# Mutational analysis of a nanobody designed against SixA

The target was the phosphohistidine phosphatase SixA from Cellvibrionaceae.

Target sequence: MELFVLRHGHAEAEASSDSLRPLSATGAKEIAEIYSKCSDSLANVELILVSPYVRAQQTLSTLTDLSPHLQNVPQQTTTLLVPGASSMAIIDYLYTQATECSVGSILLVSHQPLVGTLVDSLCNLDPGCYRMGTAAMASIDADVVAAGCAELRWLRHP

Starting nanobody, numbered sequentially rather than by an antibody scheme: DVQLVESGGGSVQAGGSLRLSCAASGKGFNPFYMGWFRQAPGKEREGVAAGSFVFGPTYYADSVKGRFTVSLDNAENTVYLQMNSLKPEDTALYYCAAVQIYTDNPLLPSAYDYWGQGTQVTVSS

Backbone model:
């Protein structure tokens, strides 16, 4: 399975609650920049998983507005990808998608600290070895979707 | 591991009231929906009421609308079902369920991944 892990773009600091903080204008520019660097890699994505938080939803809609392919990819909005979620829980879900549904390429749109923990866990990296800034994208090659069983192919920043 | 623990079932006369509660436990467990389902003897499990921890809407089967009220406690990952004006046809085993994925059909049993063991509600005439 190929995994793409995208941290949402820069978000406004203030909203009525954290989950409602919207993507900023800077964040929208960041998404355009990361897409220009990754568009060829994203052409084979078969499933999108996205956090219900407004900034993640808006990151995804900004990305799909740029990509004819991604507009047609099935999406699942899930609390498995909220900031405080367990990396083990999302790994188990991805394993099921690979084994029971034969999904070969997934895009995840999520938050720190989860995206950093997920990349470090899958690829057996030291914590803090690679920083996931806003709109950073990691590409992971996982023949087996399990902790320590995947390889980080690249990490790109906008 | 995720566990759902129901409470509040029992026997009541027709026209009476009961309140069910269900707490979800598990480190890092963040439900999208929690809901109530019921199964009477010889019938299929059916959705009764559900609520979203993310958006805020509640959902009801037509047969219980206006009599039952679902409510949520986000801090405790807990769902409640207030059952008023109970009828003999409400007699069933009531299950709590949870799921972490958005669904258009939160009253559909197949949308849910986690289930409690059920609590009996018996309404006598």
């Amino acid at each position: 399975m190929e995994l793409f892990v995208l941290r949402h773009g820069h978000a406004e600091a203030e909203a009525s609650s954290d989950s409602l903080r919207p993507l900023s204008a800077t964040g929208a520019k960041e998404i355009a920049e990361i897409y220009s660097k990754c568009s060829d890699s994203l052409a084979n994505v078969e499933l999108i998983l996205v956090s219900p938080y407004v900034r993640a939803q808006q990151t995804l809609s900004t990305l799909t507005d740029l990509s004819p392919h991604l507009q047609n990819v099935p999406q699942q909005t899930t609390t498995l990808l909220v900031p405080g979620a367990s990396s083990m829980a999302i790994i188990d879900y991805l394993y099921t998608q690979a084994t029971e549904c034969s999904v070969g390429s997934i895009l995840l749109v999520s938050h720190q600290p989860l995206v950093g923990t997920l990349v470090d866990s899958l690829c057996n990296l030291d914590p803090g070895c690679y920083r996931m800034g806003t709109a950073a994208m990691a590409s992971i090659d996982a023949d087996v979707v399990a902790a320590g069983c995947a390889e980080l192919r690249w990490l790109r920043h906008p | 591991d995720v566990q759902l623990v129901e409470s509040g079932g029992g026997s009541v006369q027709a026209g009476g009231s009961l309140r069910l509660s269900c707490a979800a436990s598990g480190k890092g467990f963040n439900p999208f929906y929690m809901g109530w389902f019921r199964q009477a003897p010889g019938k299929e499990r059916e959705g009764v009421a559900a609520g979203s921890f993310v958006f805020g809407p509640t959902y009801y089967a037509d047969s219980v609308k206006g009599r039952f009220t679902v409510s949520l406690d986000n801090a405790e990952n807990t769902v409640y079902l207030q059952m008023n004006s109970l009828k003999p046809e409400d007699t069933a085993l009531y299950y709590c369920a949870a799921v972490q994925i958005y669904t258009d059909n939160p009253l559909l049993p197949s949308a849910y991944d986690y289930w409690g063991q059920g609590t009996q509600v018996t309404v006598s005439s």

All structures were computed models of the complex, and all binding outcomes were predictions drawn from them, not measurements.

## Trial 1: N30->I and Q100->V

In the binder's CDR1, N30 formed a backbone hydrogen bond with target T79 and lay against V82. In CDR3, Q100 made backbone hydrogen bonds with target T78 and T79 and packed against L80.

Computed against the starting design, the pair was strongly positive for binding, and both mutations were carried forward. I30 kept the hydrogen bond and extended its packing to target T79 and A85, while V100 retained the glutamine's contacts. Branched hydrocarbon side chains probably suited the nonpolar L80 and V82 better than amides did, although neither mutation was tested alone.

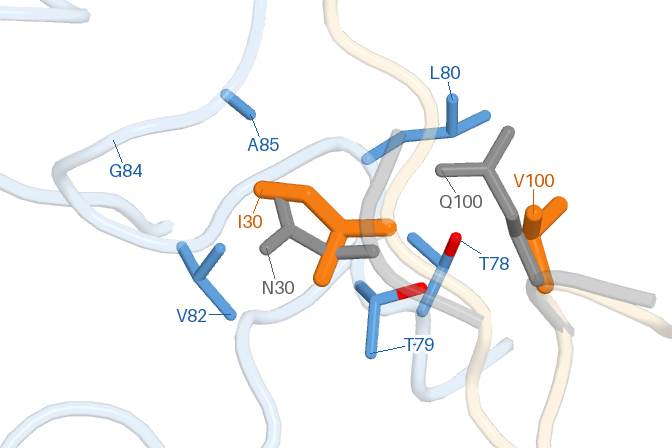
N30->I and Q100->V are shown near target T79, L80 and V82, with old side chains in gray, new ones in orange and target residues in blue. Only one of the repeated predictions is pictured each time, with dashes for its possible hydrogen bonds; the description keeps to bonds found in a majority of the models.

## Trial 2: G28->F, P31->D, F32->M and V54->I

Binder G28 and P31 only grazed target S86 and T79, respectively. F32 rested on target P52, T77 and T79, and V54, in CDR2, also met P52.

As a result of these mutations, much predicted affinity was lost, and they were discarded. No reliable pose emerged, so new contacts could not be assigned. Replacing both glycine and proline may have reshaped CDR1, and methionine lacked the flat ring that had covered target P52.

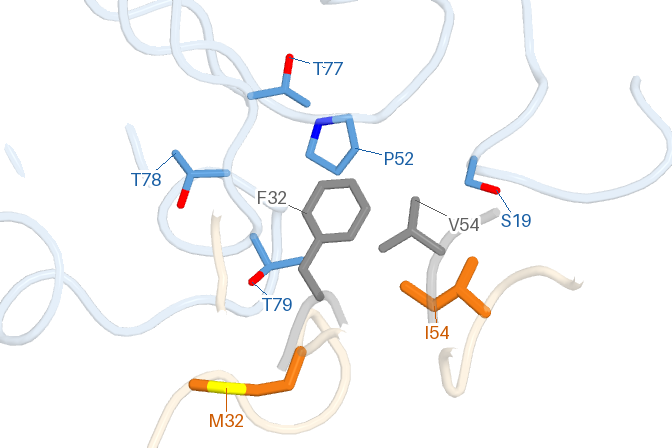
F32->M and V54->I are shown near target P52, T77 and T79, with the variant superimposed on the earlier pose.

## Trial 3: P57->K, Y102->F, L108->R and A111->G

Binder Y102 packed against target T77 and shared a main-chain hydrogen bond with it. P57 in CDR2 and L108 and A111 in CDR3 had no consistent contact with the target.

When these mutations were made, predicted binding went up, and all four entered the best design so far. F102 preserved both interactions with T77, suggesting that the tyrosine hydroxyl was dispensable. The other three positions remained out of steady contact, so the contacts did not explain the gain.

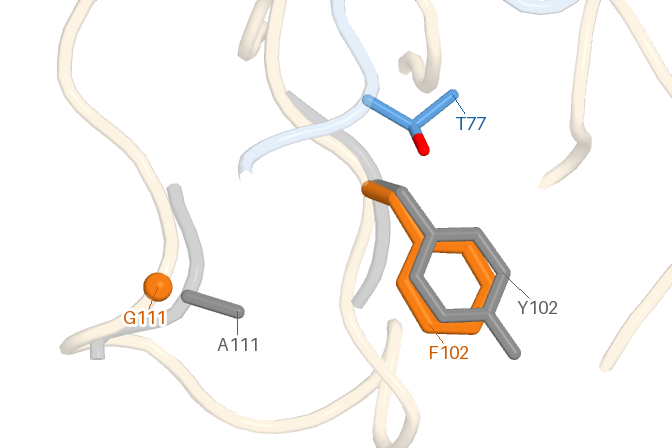
Y102->F and A111->G are shown with target T77.

## Trial 4: G28->H, P31->L, V100->M and I101->V

Binder G28 lightly touched target A85 and S86, and P31 brushed T79. V100 was hydrogen-bonded through the backbone to target T78 and T79 and lay against L80, while I101 packed against the helical residue Y93.

Relative to the best design so far, the computed outcome was strongly negative for binding, and the set was dropped. The binder could not be placed with confidence. A longer residue at 100 and a shorter one at 101 may have fitted poorly, though the CDR1 mutations could equally have been responsible.

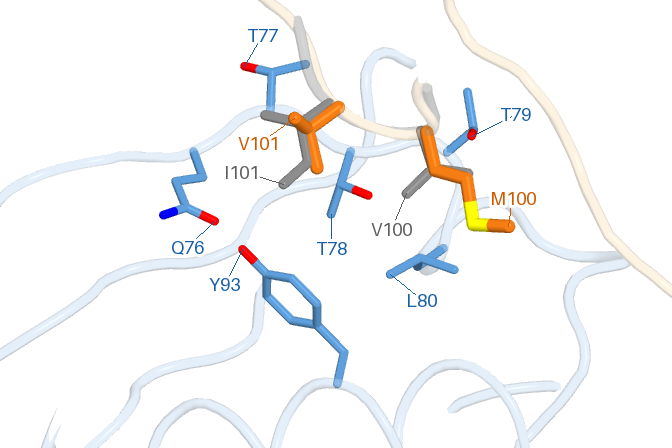
V100->M and I101->V are shown near target T78, T79, L80 and Y93.

## Trial 5: I30->K and F32->L

Both mutations altered CDR1, where I30 now packed against target T79 and V82, and F32 spanned target P52, T77 and T79.

With this pair, predicted affinity was lost, and neither mutation was kept. K30 retained the backbone bond and the V82 contact but exchanged packing on T79 for G84. L32 no longer reached T77, and binder F55 gained a contact with P52. Reduced coverage of the two target threonines, together with a charge beside nonpolar V82, probably outweighed that addition.

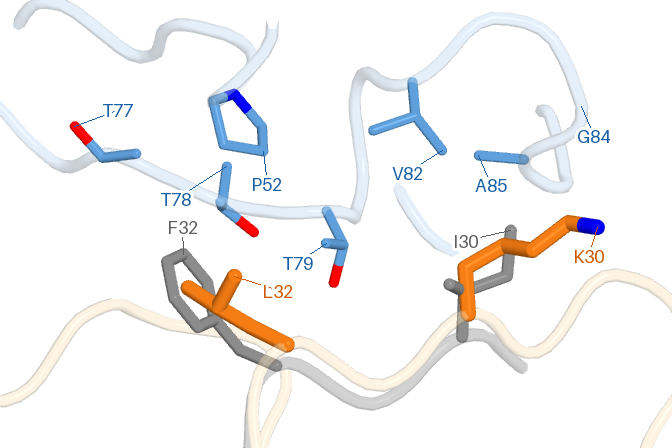
I30->K and F32->L are shown near target P52, T77, T79, V82 and G84.

## Trial 6: I30->Y, P31->Q, F32->L and V100->S

All four binder residues met target T79: I30 and V100 through backbone bonds, F32 through packing, and P31 marginally. V100 also covered target L80.

Once they were replaced, predicted binding fell sharply, and the variant was rejected. Its pose was uncertain. Serine offered little nonpolar surface to L80, and tyrosine may have been too bulky beside V82.

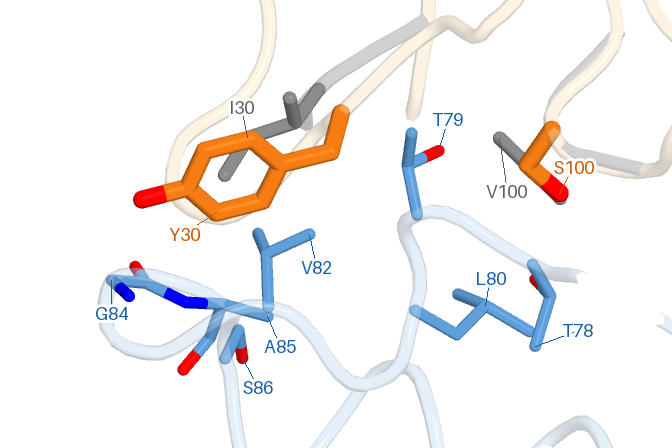
I30->Y and V100->S are shown near target T79, L80 and V82, with the variant overlaid on the earlier pose.

## Trial 7: G28->L, P31->S, F32->Y and I101->P

Binder G28 and P31 made only glancing contacts, whereas F32 lay over target P52, T77 and T79, and I101 against Y93.

The computed comparison with the best design so far was strongly unfavorable for binding, and nothing was retained. No dependable complex was obtained. Proline restricts the backbone and lacks an amide hydrogen, so at 101 it may have distorted the CDR3 segment that bonded to target T77 through T79.

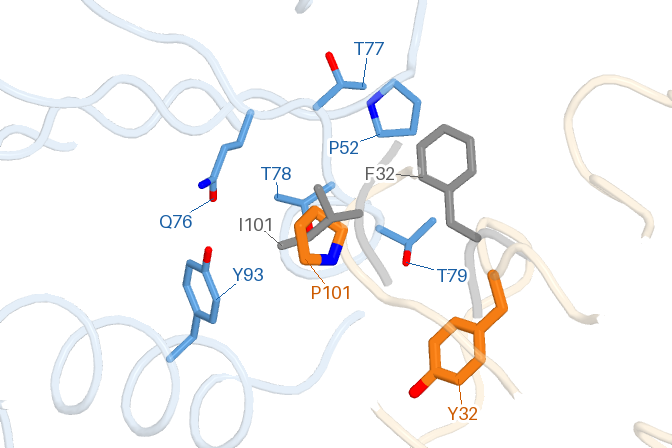
F32->Y and I101->P are shown near target P52, T77, T79 and Y93, with the variant placed on the earlier pose.

## Trial 8: K27->H, I30->M, I101->V and F102->L

Binder K27 skimmed target S86, and I30 packed against T79 and V82. In CDR3, I101 met target Y93 and F102 met T77.

These mutations cost a large amount of predicted affinity and were set aside. H27 and L102 kept their predecessors' contacts, while M30 traded packing on target T79 for A85. V101 only brushed Y93 and Q76 through T78. One carbon shorter than isoleucine, valine apparently could not reach the tyrosine well, which may have contributed to the loss.

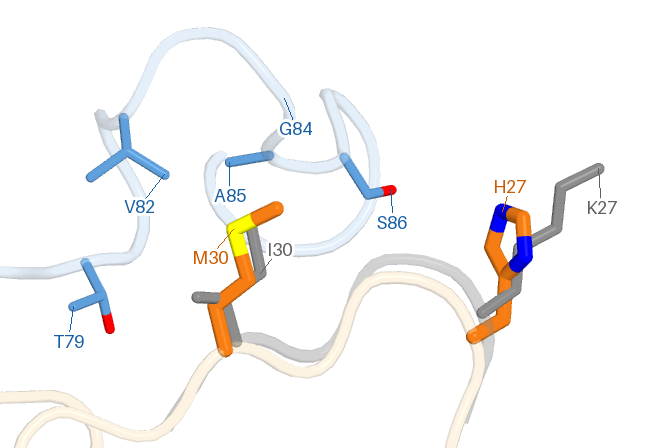
K27->H and I30->M are shown near target T79, V82, A85 and S86.

## Trial 9: I30->R and F32->S

Binder I30 and F32 supplied CDR1's nonpolar packing, against target V82 and P52 respectively, and both met T79.

When both were made polar, predicted binding dropped steeply, and the pair was discarded. The model gave no trustworthy pose. Arginine probably suited the uncharged patch poorly, and serine was too small to cover the surface beneath the phenyl ring.

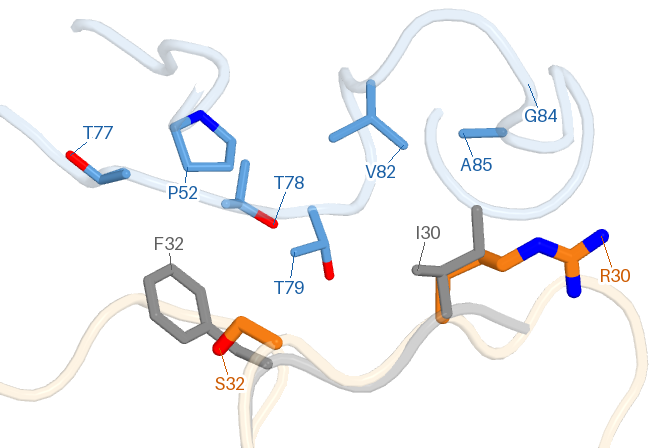
I30->R and F32->S are shown near target P52, T77, T79 and V82.

## Trial 10: F32->I, V100->I, I101->V and F102->W

Binder F32 and F102 both touched target T77, while V100 and I101 packed against L80 and Y93, respectively.

Against the best design so far, the computed result was strongly negative for binding, and none of the mutations was adopted. The binding mode was unresolved. Because every replacement remained hydrophobic, the result suggested that size and shape mattered as well.

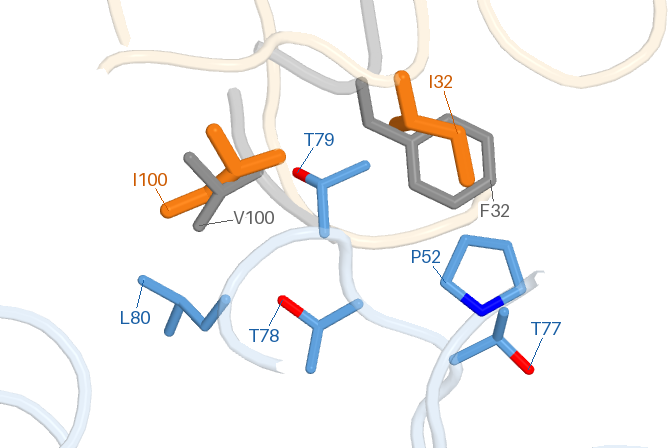
F32->I and V100->I are shown near target P52, T77, T79 and L80.

## Trial 11: P31->L and V100->L

Binder P31 lay at the edge of target T79, and V100 combined backbone bonds to T78 and T79 with packing against L80.

As a result of the two leucines, predicted affinity declined greatly, and both were rejected. Each kept the original contacts, which therefore did not account for the decline. Proline's rigidity or valine's compact shape may have helped hold the loops in position.

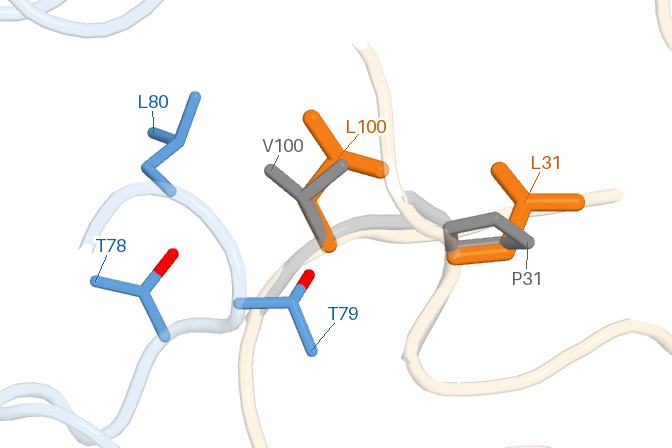
P31->L and V100->L are shown near target T78, T79 and L80.

## Trial 12: I30->W and V100->I

Binder I30 and V100 both bonded to target T79 and packed against V82 and L80, respectively.

When both were enlarged, predicted binding went down markedly, and the pair was dropped. No convincing pose was found. The large indole may have crowded the target loop around V82, but its effect could not be separated from that of I100.

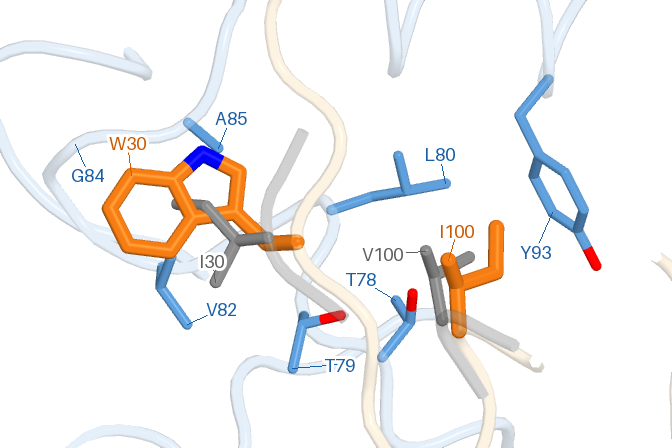
I30->W and V100->I are shown near target T79, L80, V82 and A85.

## Trial 13: V54->F and V100->L

Binder V54 touched target P52, and V100 sat against target T78, T79 and L80.

Compared with the best design so far, the pair was computed to be strongly detrimental to binding and was not kept. F54 added target S19 and Y53 to its P52 contact, while L100 preserved valine's interactions. Wider contact thus did not ensure improvement. Leucine at 100, shared with trial 11, was a plausible but unproven cause.

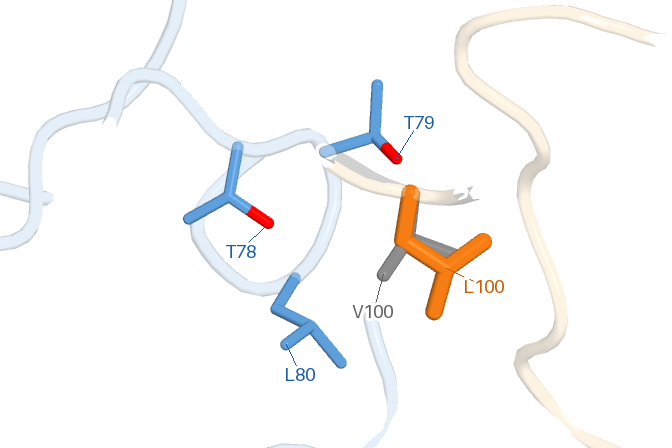
V100->L is shown near target T78, T79 and L80.

## Trial 14: I30->F and F32->Y

Binder I30 covered target T79 and V82, and F32 covered P52, T77 and T79.

Through these mutations, predicted affinity was substantially reduced, and both were abandoned. The complex could not be modeled with confidence. As in trials 6 and 12, a ring at 30 may have been too bulky, and the new hydroxyl at 32 may have lacked a partner.

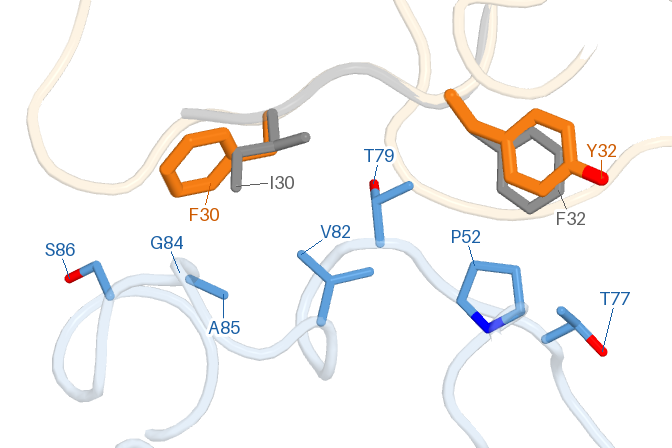
I30->F and F32->Y are shown near target P52, T77, T79 and V82, with the variant superimposed on the earlier pose.

## Trial 15: I30->L and V100->I

These conservative mutations affected the binder's packing against target T79 and V82 at position 30, and against L80 at 100.

With both in place, predicted binding fell far, and neither was retained. I100 kept valine's contacts. L30 kept its backbone bond but packed against target A85 instead of T79 and V82. Isoleucine branches closer to the backbone than leucine, which may have let it fill that patch, although the extra carbon at 100 could also have mattered.

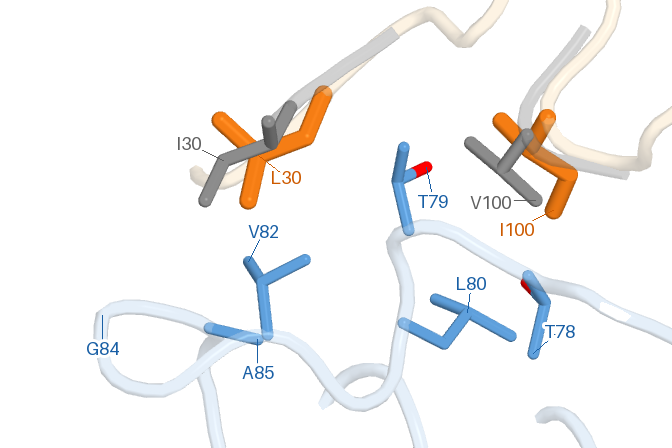
I30->L and V100->I are shown near target T79, L80, V82 and A85.

## Trial 16: K27->D, G28->D, V100->Y and I101->Q

Binder K27 and G28 lay loosely beside target S86, while V100 and I101 packed against L80 and Y93.

The computed outcome relative to the best design so far was strongly negative for binding, and the set was discarded. No pose could be trusted. A bulky ring at 100 and an amide at 101 probably disturbed CDR3 packing, while the effect of the aspartates remained unknown.

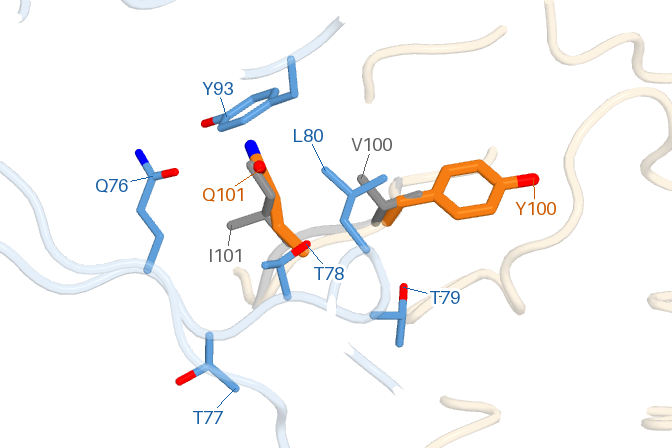
V100->Y and I101->Q are shown near target T79, L80 and Y93, with the variant overlaid on the earlier pose.

## Trial 17: K27->Y, I30->M, P31->S and I101->Q

Binder K27 and P31 grazed target S86 and T79, respectively. I30 packed against target T79 and V82, and I101 against Y93.

As a result of these mutations, predicted affinity was greatly diminished, and they were rejected. The binder's placement was again uncertain. As in trial 8, isoleucine was removed from both 30 and 101, which probably weakened packing at two separate sites.

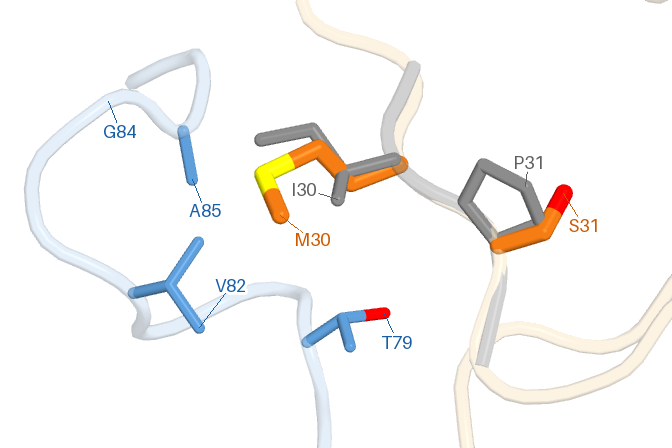
I30->M and P31->S are shown near target T79, V82 and A85, with the variant placed on the earlier pose.

## The final design and the preferences of the target

The best design overall came from trial 3 and carried N30->I, P57->K, Q100->V, Y102->F, L108->R and A111->G. It was predicted to bind far better than the starting nanobody, with a moderately confident interface.

Final sequence: DVQLVESGGGSVQAGGSLRLSCAASGKGFIPFYMGWFRQAPGKEREGVAAGSFVFGKTYYADSVKGRFTVSLDNAENTVYLQMNSLKPEDTALYYCAAVVIFTDNPLRPSGYDYWGQGTQVTVSS

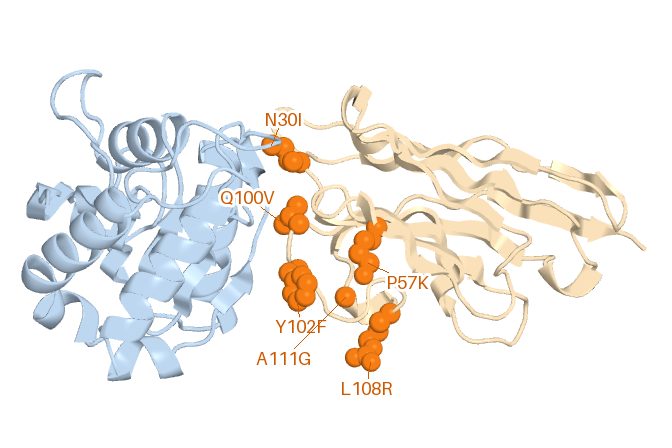
The whole final complex is shown with the target in pale blue, the binder in pale orange and the side chains that differ from the start as orange spheres.

The predictions favored a binder that formed backbone hydrogen bonds to target T77 through T79, using positions 30, 100 and 102, and surrounded them with closely fitted nonpolar side chains. In CDR3, this meant a compact valine at 100 against target L80, isoleucine at 101 to reach Y93, and a phenyl ring at 102 against T77. In CDR1, it meant isoleucine at 30 against target T79 and V82, and phenylalanine at 32 across P52, T77 and T79. Valine at 54 completed the packing on P52.

Since mutations were always combined, individual preferences remained inferences. The predictions disfavored variants with charged, aromatic or differently shaped aliphatic residues at 30, any replacement tried for F32, larger or polar residues at 100, or shorter or polar residues at 101. Variants lacking binder G28 or P31 also fared poorly, possibly because these residues shaped CDR1. Hydrophobicity alone was insufficient: the models favored side chains whose length and branching matched this surface.